The target is dihydrofolate reductase from Sutterella, the enzyme that reduces dihydrofolate to tetrahydrofolate.

Target sequence: MLQLIVARARNGVIGGENRMLWHVPEDFRFFKSTTMGSPVVMGRKTRESIGRALPGRRNIAVSRRADWHPDGTEVFPTLAAALAAASDGAENVFVIGGGEIYRQSLPQVERAYVTVIDEDFEGDTVFPDLPEAEWTMTVLDRLEPTETRPFAVEFRRYDRR

The starting design, a minibinder of 63 residues: MDFSKFGFTKEEKEELEKIYEKIKNDKATDEELQKAFKLIFKKVKEFTGKRKDADRAQLEVFL

In silico complex, binder last:
């Protein structure tokens, strides 16, 4: 099953050039527990932002750069090639970003894990709303605002109808 | 992660090592996650002067 995992702001923003927009360690735990043991597929900029291969998961990156060989990561020139490789011998495959890779993969995604940061943020990359006509949404968990984190966080699973 | 860097005190290193083992085994509580997250960000940013290094340290520890 092709799946996707993303954290997005209330206004849809998912990132601004190599910067974490929010500090929510509970979302990192959710990401890790959800993807562990499965292949993860990402763009070059996402791999560079992480700075290493993610442990315990087959790391696959999309790039046309012939001279880019990140440790512990298989590189393919197209998303189609990356997804074909990731699906070989795997029950689940997770697209983990960035924005262009999310956009290209979304038509094929059957399940999306979306963490909603209930606040607007400024950023240059957006993840779209998933319409109810096409997706069934289940709330998996919710964190209420605290003094040090003044916004709610909602962990959602979207299943394609 | 090597907690012998970035100016952690002895007490901070001991606590972070305990929490890191729990993170690796998916056993850390929300409070432990938040404590480790804040301390790593603060000390790495203070030591390097760069938010980017602190962000990357977070990704190394938590993902």
């Amino acid at each position: 099953m092709l799946q996707l995992i993303v954290a997005r702001a209330r206004n849809g923003v998912i990132g601004g050039e190599n910067r974490m927009l929010w500090h929510v360690p509970e979302d990192f735990r959710f990401f890790k527990s959800t993807t562990m043991g499965s292949p993860v597929v990402m763009g070059r900029k996402t791999r560079e932002s992480i700075g290493r291969a993610l442990p315990g998961r087959r790391n696959i990156a999309v790039s046309r750069r012939a001279d880019w060989h990140p440790d512990g990561t298989e590189v393919f020139p197209t998303l189609a090639a990356a997804l074909a490789a990731a699906s070989d011998g795997a029950e689940n495959v997770f697209v983990i970003g960035g924005g262009e890779i999310y956009r290209q993969s979304l038509p094929q995604v059957e399940r999306a894990y979306v963490t909603v940061i209930d606040e607007d943020f400024e950023g240059d990359t957006v993840f779209p709303d998933l319409p109810e006509a096409e997706w069934t949404m289940t709330v998996l968990d919710r964190l209420e605002p605290t003094e040090t984190r003044p916004f709610a966080v909602e962990f959602r699973r979207y299943d394609r109808r | 992660m090597d907690f012998s860097k970035f100016g952690f005190t002895k007490e901070e290193k001991e606590e972070l090592e305990k929490i890191y083992e729990k993170i690796k085994n998916d056993k850390a509580t929300d409070e432990e996650l938040q404590k480790a997250f804040k301390l790593i960000f603060k000390k790495v940013k203070e030591f390097t002067g760069k938010r980017k290094d602190a962000d990357r340290a977070q990704l190394e520890v938590f993902l």

The site on the target includes a helix bearing P25, E26, F28, R29, F31 and K32, the preceding loop from R19 to H23, and a stretch of helix and loop from E48 to R57. The binder meets it mainly with its second and third helices. All structures and binding outcomes here are computed, not measured. Each variant is made from the best design so far, the incumbent, and compared with it.

The first substitution, A28L, lies in a binder loop, where alanine makes a backbone hydrogen bond to the target's R29. It leaves predicted affinity about unchanged, and the starting design stays. Leucine keeps the bond, as expected of a contact that needs no particular side chain.

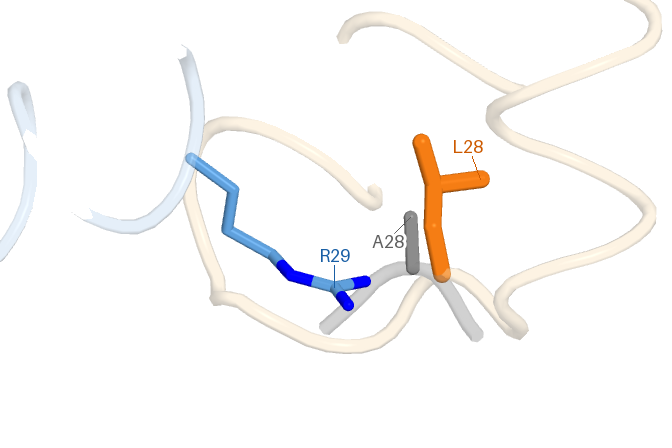
A28L beside the target's R29, with the old side chain gray, the new one orange and target residues blue. Each close-up shows one of several predicted models, with close polar atoms joined by dashes; the text goes by what most predictions agree on, which may be fewer bonds.

L63K replaces the binder's terminal leucine, which rests against the target's F28, F31 and L54 and hydrogen-bonds to R57 through its backbone. Relative to the incumbent, the predicted interaction is weaker. The variant cannot be placed reliably, but a charged side chain probably suits this hydrophobic patch poorly.

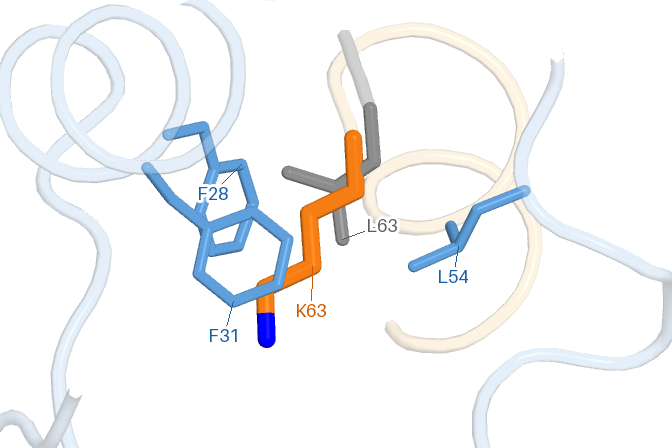
L63K with the target's F28, F31 and L54.

L33W enlarges a residue of the binder's second helix that lies against the target's R29. Against the incumbent, modelled binding is a tie, so leucine stays. Tryptophan reaches the target's F28 as well, while the binder's R56 loses its hydrogen bond to the target's E48. The gain and loss may offset each other.

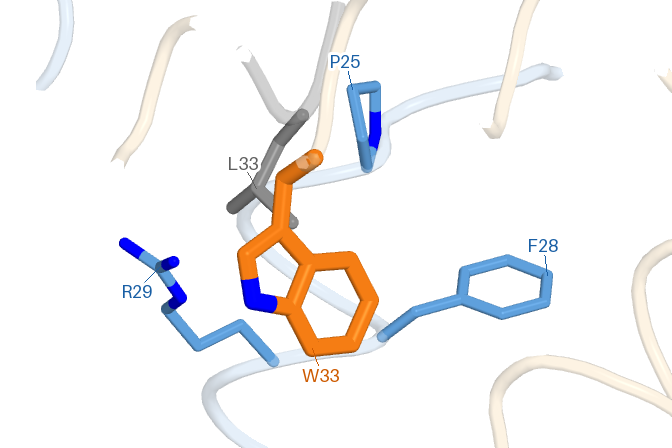
L33W with the target's P25, F28 and R29.

F37V and L59A shorten two binder side chains together. F37, in the second helix, contacts the target's H23, P25 and F28; L59, in the third, contacts the target's F28 and I50. The pair lowers predicted affinity. Valine retains only P25, and alanine merely grazes I50. Lost hydrophobic packing is a likely cause, though this variant cannot apportion it between the positions.

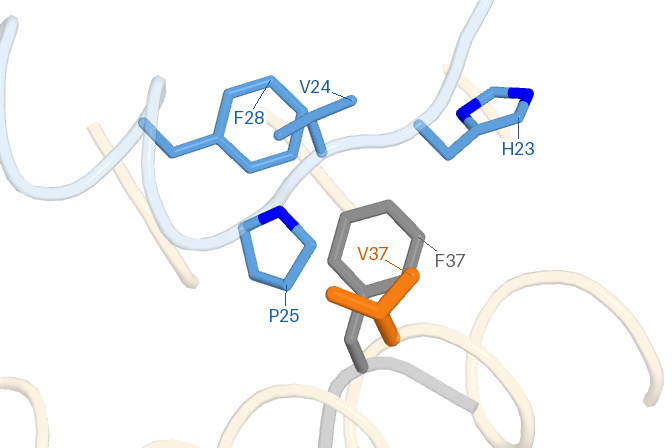
F37V with the target's H23, V24, P25 and F28.

D30E and Q34V both alter the binder's second helix. D30 forms a salt bridge with the target's R29 while sitting near the like-charged E26, and Q34 touches the target's P25 and hydrogen-bonds to E26. Together the substitutions make the computed interaction weaker. No dependable bound arrangement emerges. Valine's side chain cannot form hydrogen bonds, which may contribute, but the longer acid could matter too.

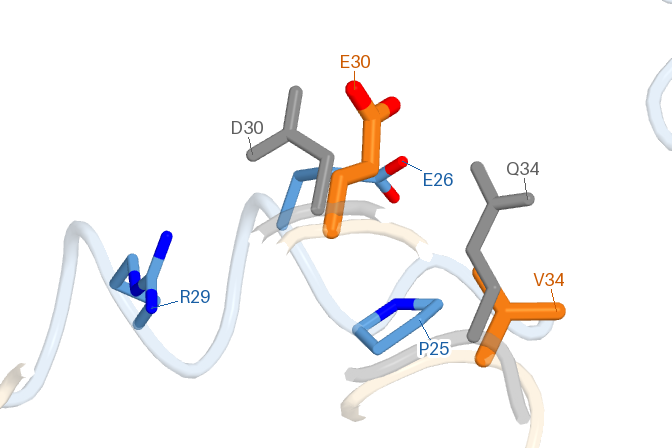
D30E and Q34V with the target's P25, E26 and R29.

D30E next appears with E60K, in the binder's third helix, where the original glutamate lies against the target's R52 and makes a backbone hydrogen bond to it. In predicted binding, the advantage goes to the incumbent. K60 keeps these contacts and adds the target's G51, while E30 presses against the target's E26 and has no salt bridge to R29. Each new residue thus neighbours a like charge, and either could be responsible.

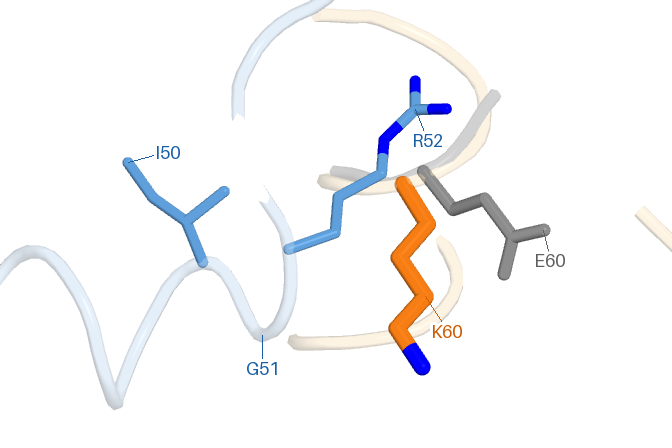
E60K with the target's I50, G51 and R52.

L59D puts an acid where the binder's leucine meets the target's F28 and I50. The substitution lowers modelled affinity. Its contacts are uncertain, but stripping water from a carboxylate to set it among nonpolar groups is probably costly.

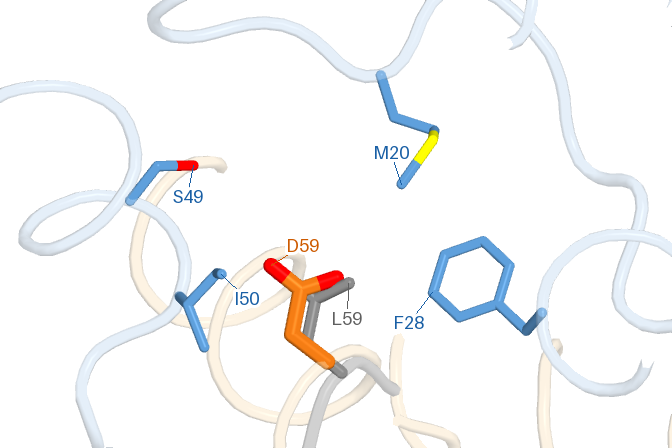
L59D with the target's M20, F28, S49 and I50.

F37A removes the binder ring that touches the target's H23, P25 and F28. Relative to the incumbent, the predicted interaction is stronger, and this variant takes its place. Alanine touches only P25, but the binder's D30 now lies against the target's E26, and the binder's R51 against the target's R19. A smaller residue may let the helices settle more favorably. The result also suggests that L59A was the liability in the earlier pair, although valine at 37 is untested alone.

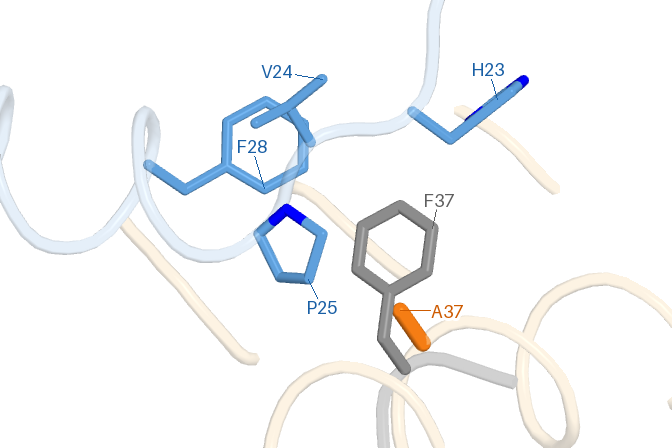
F37A with the target's H23, V24, P25 and F28.

With A37 carried forward, R56L replaces an arginine in the binder's third helix that hydrogen-bonds to the target backbone at E48 and S49 and lies over G51. The incumbent has a large advantage in computed binding. The variant has no well-defined placement, plausibly because leucine offers the target's backbone carbonyls neither a hydrogen-bond donor nor a positive charge.

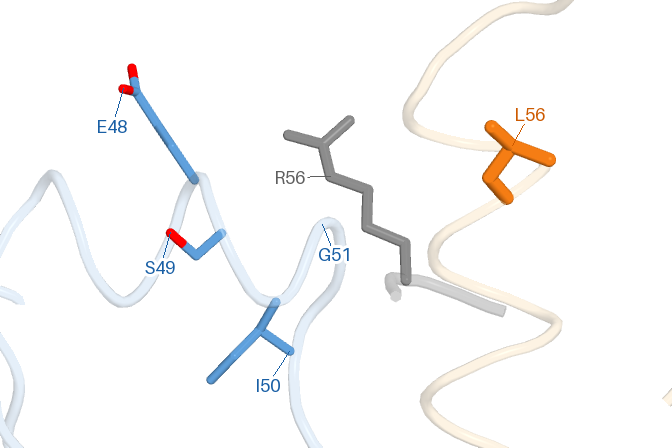
R56L, laid onto the earlier design's pose, with the target's E48, S49, I50 and G51.

F41R and R51L change the binder where it faces the target's R19 to H23 loop. F41, in the second helix, touches the target's H23; R51, in the third, lies along the target's R19 and hydrogen-bonds to H23 and the M20 backbone. The pair sharply lowers predicted affinity, and no trustworthy complex results. Losing the arginine's hydrogen bonds, trading an aromatic ring for a charge, or both could account for this.

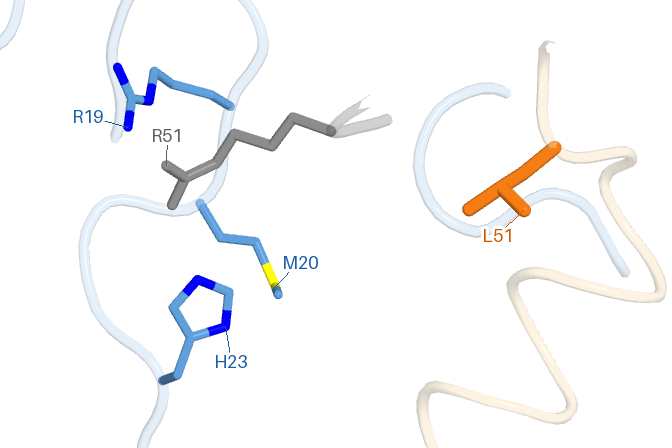
R51L, laid onto the earlier design's pose, with the target's R19, M20 and H23.

R56E reverses the charge of the binder residue that bonds to the target backbone at E48 and S49. It makes the modelled interaction weaker than the incumbent's. Glutamate only brushes the target from E48 to G51, consistent with carbonyl oxygens and a nearby acid offering little to another negative group.

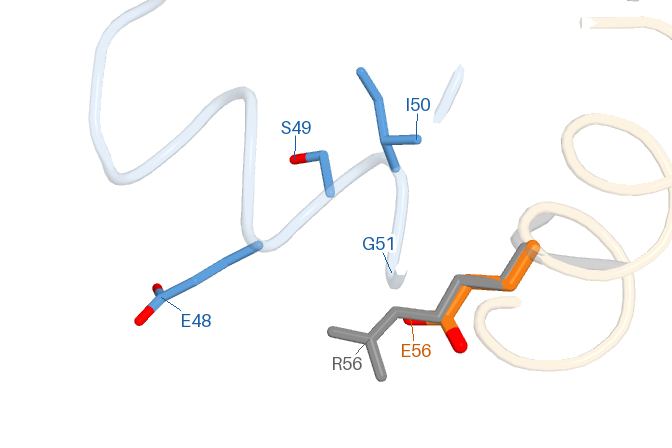
R56E with the target's E48, S49, I50 and G51.

L33I exchanges the binder's leucine, now in contact with the target's P25, E26 and R29, for its isomer. Predicted binding favors the incumbent by a wide margin. There are no reliable contacts to explain so large an effect. Since the bulkier tryptophan was tolerated in the starting design, the difficulty may be isoleucine's branching next to the helical backbone.

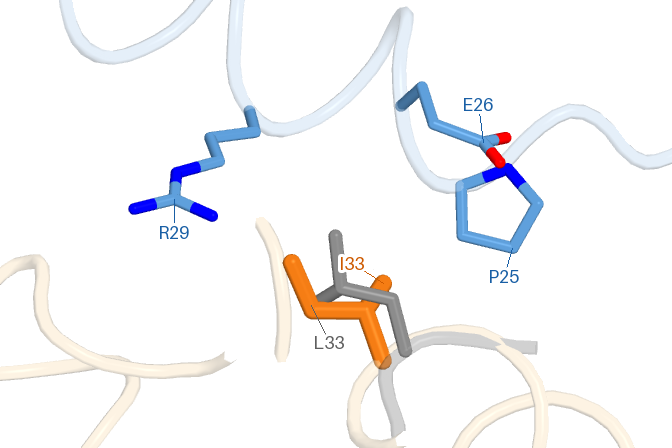
L33I with the target's P25, E26 and R29.

L59E and F62K introduce charges into the binder's third helix, where L59 now meets the target's M20, F28 and I50, and F62 meets the target's P25 and F28. Together they greatly lower computed affinity. The bound geometry is unresolved, but the loss of nonpolar cover around the target's F28 is a reasonable explanation, in keeping with L59D.

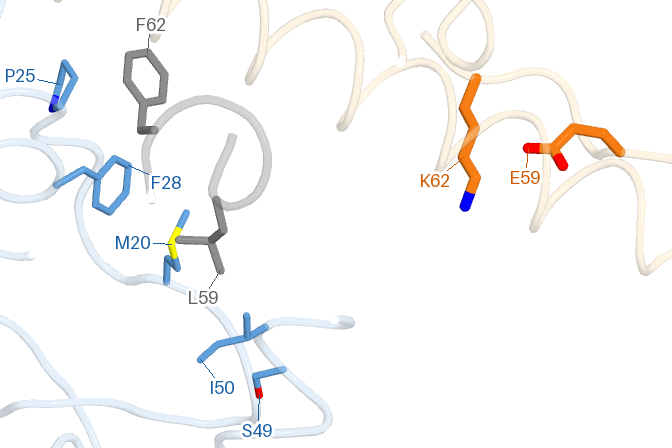
F62K and L59E, laid onto the earlier design's pose, with the target's M20, P25, F28, S49 and I50.

R56K puts a different base in place of the binder arginine that bonds to the target's E48 and S49. The predicted interaction is neither clearly stronger nor weaker, and arginine stays. Lysine lies over the target's G51 without those hydrogen bonds. Taken with leucine and glutamate, this suggests that positive charge matters more here than the particular bonds.

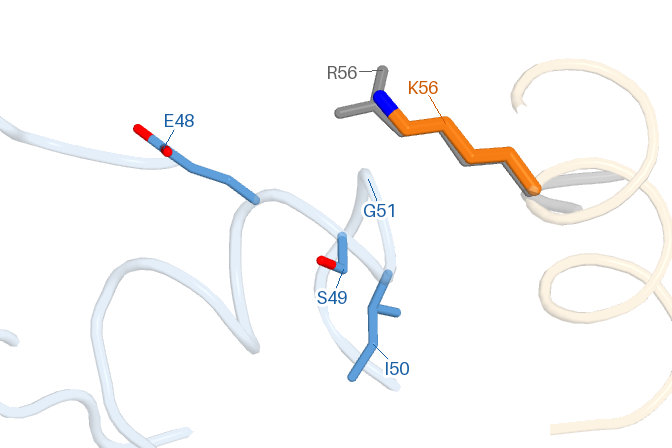
R56K with the target's E48, S49, I50 and G51.

D26E lengthens an acid in a binder loop that has no lasting contact with the target. Modelled binding is about level with the incumbent's, and the substitution is not kept. Glutamate finds no steady partner either, which probably explains the indifference.

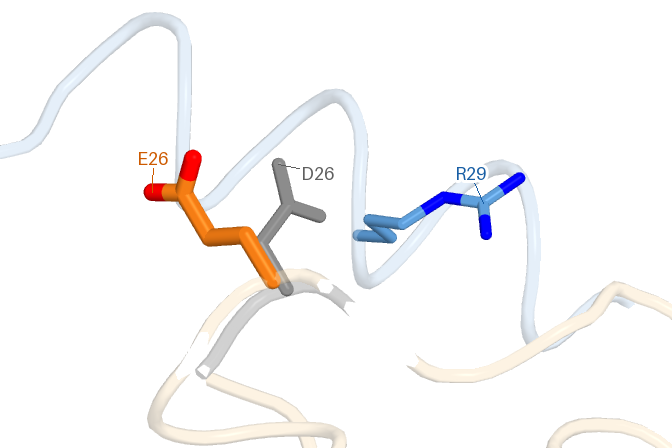
D26E with the target's R29.

F41Y adds a hydroxyl to the binder ring beside the target's H23, while L63E replaces the leucine seated on the target's F28, F31 and L54. The combination lowers predicted affinity. Tyrosine still touches H23. Glutamate keeps the target's L54 and gains a salt bridge to R57 and a backbone hydrogen bond to K32, but leaves F28 and F31; the binder's L59 also loses the target's M20. As L63K also fared worse, the new polar contacts probably fail to repay the lost packing.

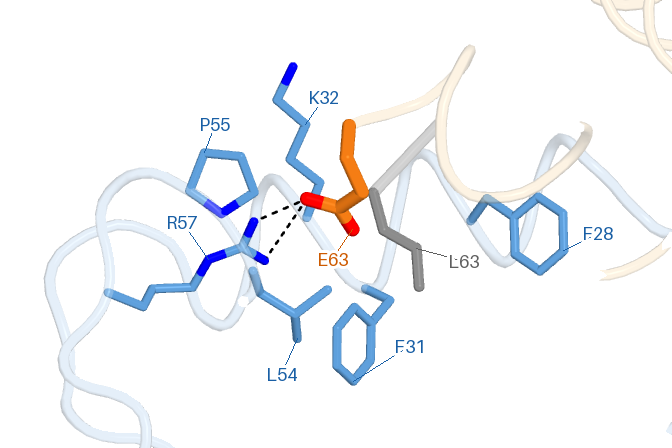
L63E with the target's F28, F31, K32, L54, P55 and R57.

L59F places an aromatic ring where the binder's leucine touches the target's M20, F28 and I50. Relative to the incumbent, the predicted interaction is far stronger, and F59 joins A37 in the new incumbent. The partners are the same, so their identity does not explain the gain. A larger, flatter side chain probably fills the hydrophobic space more completely, which fits the poorer results of variants carrying alanine or an acid here.

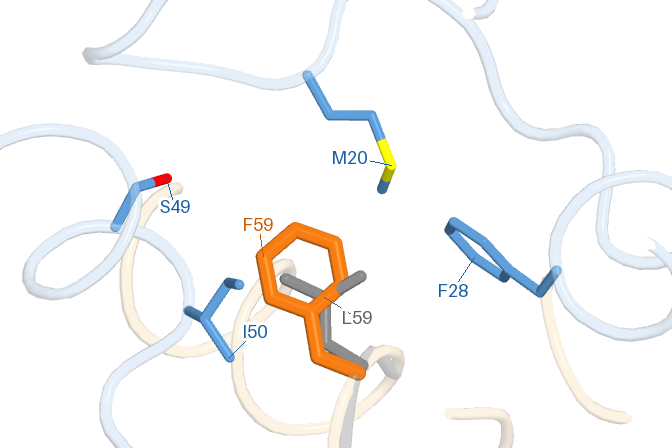
L59F with the target's M20, F28, S49 and I50.

F41Y is now paired with Q58M, in the binder's third helix. Both original residues engage the target's H23, F41 by packing and Q58 by a hydrogen bond. In computed binding the advantage goes to the variant, and both substitutions are kept. Tyrosine stays against H23, methionine lies on the target's M20 and F28, and the binder's R56 gives up its bond to the target's S49. Extra hydrophobic contact is a plausible reason for the gain, but neither substitution is tested alone.

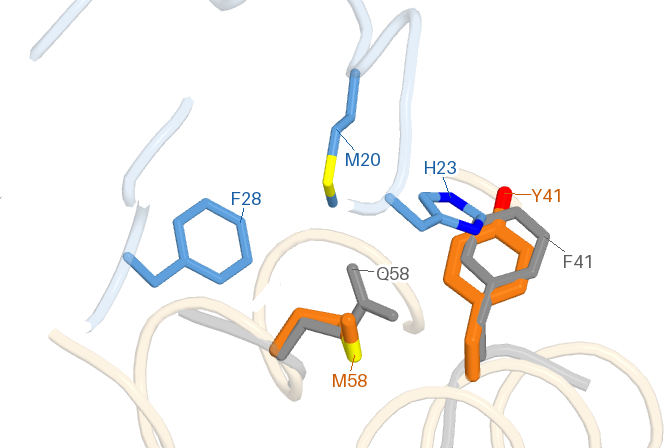
Q58M and F41Y with the target's M20, H23 and F28.

K52R exchanges one base for another at a position in the binder's third helix that lacks persistent contact with the target. Predicted affinity is essentially unchanged, and lysine stays. Arginine likewise forms no stable contact, so the position probably contributes little to recognition.

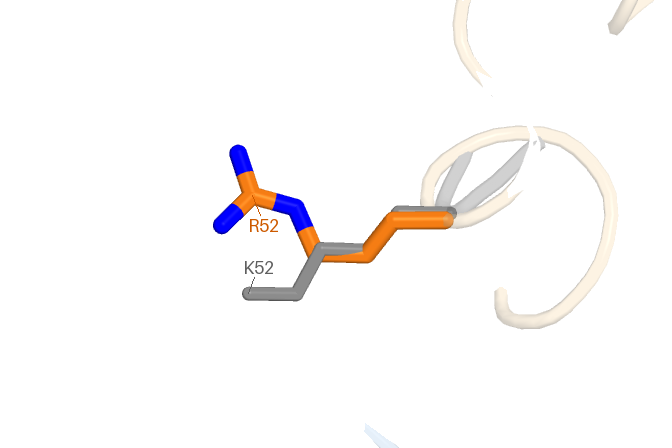
K52R, with no target residue close enough to be drawn.

The best design overall carries F37A, F41Y, Q58M and L59F. It is predicted to bind far better than the starting design, and its interface is modelled with confidence.

Final sequence: MDFSKFGFTKEEKEELEKIYEKIKNDKATDEELQKAAKLIYKKVKEFTGKRKDADRAMFEVFL

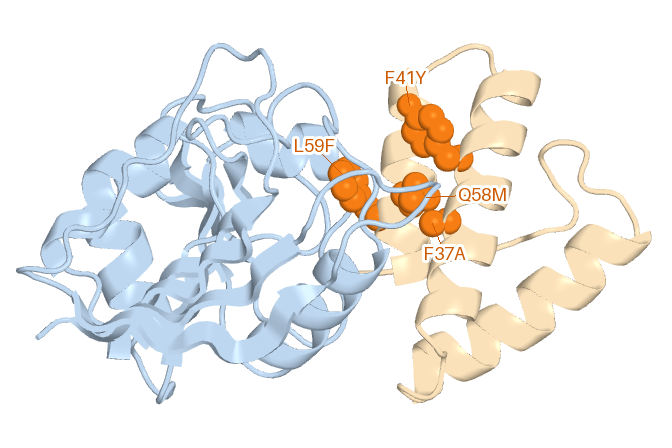
The final complex, with the target pale blue, the binder pale orange and the side chains that differ from the start as orange spheres.

The predictions favor, above all, a hydrophobic binder surface around the target's F28. Phenylalanine at binder position 59, reaching also to the target's M20 and I50, gives the largest gain, and the binder's M58, F62 and L63 extend that surface. Every variant with a charge at 59, 62 or 63 fares worse, even one that gains a salt bridge.

Around this core, the predictions favor arginine or lysine at binder position 56, facing the target backbone near E48, and a small residue at 37, against the target's P25. Binder position 33 accepts leucine or tryptophan, whereas isoleucine is best avoided. Evidence from paired substitutions is less specific, but supports keeping the binder's D30 and Q34 opposite the target's R29 and E26, and an aromatic residue at 41 and arginine at 51 along the target's R19 to H23 loop. Conservative changes at binder positions 26 and 52, which lack steady contacts, bring no predicted benefit.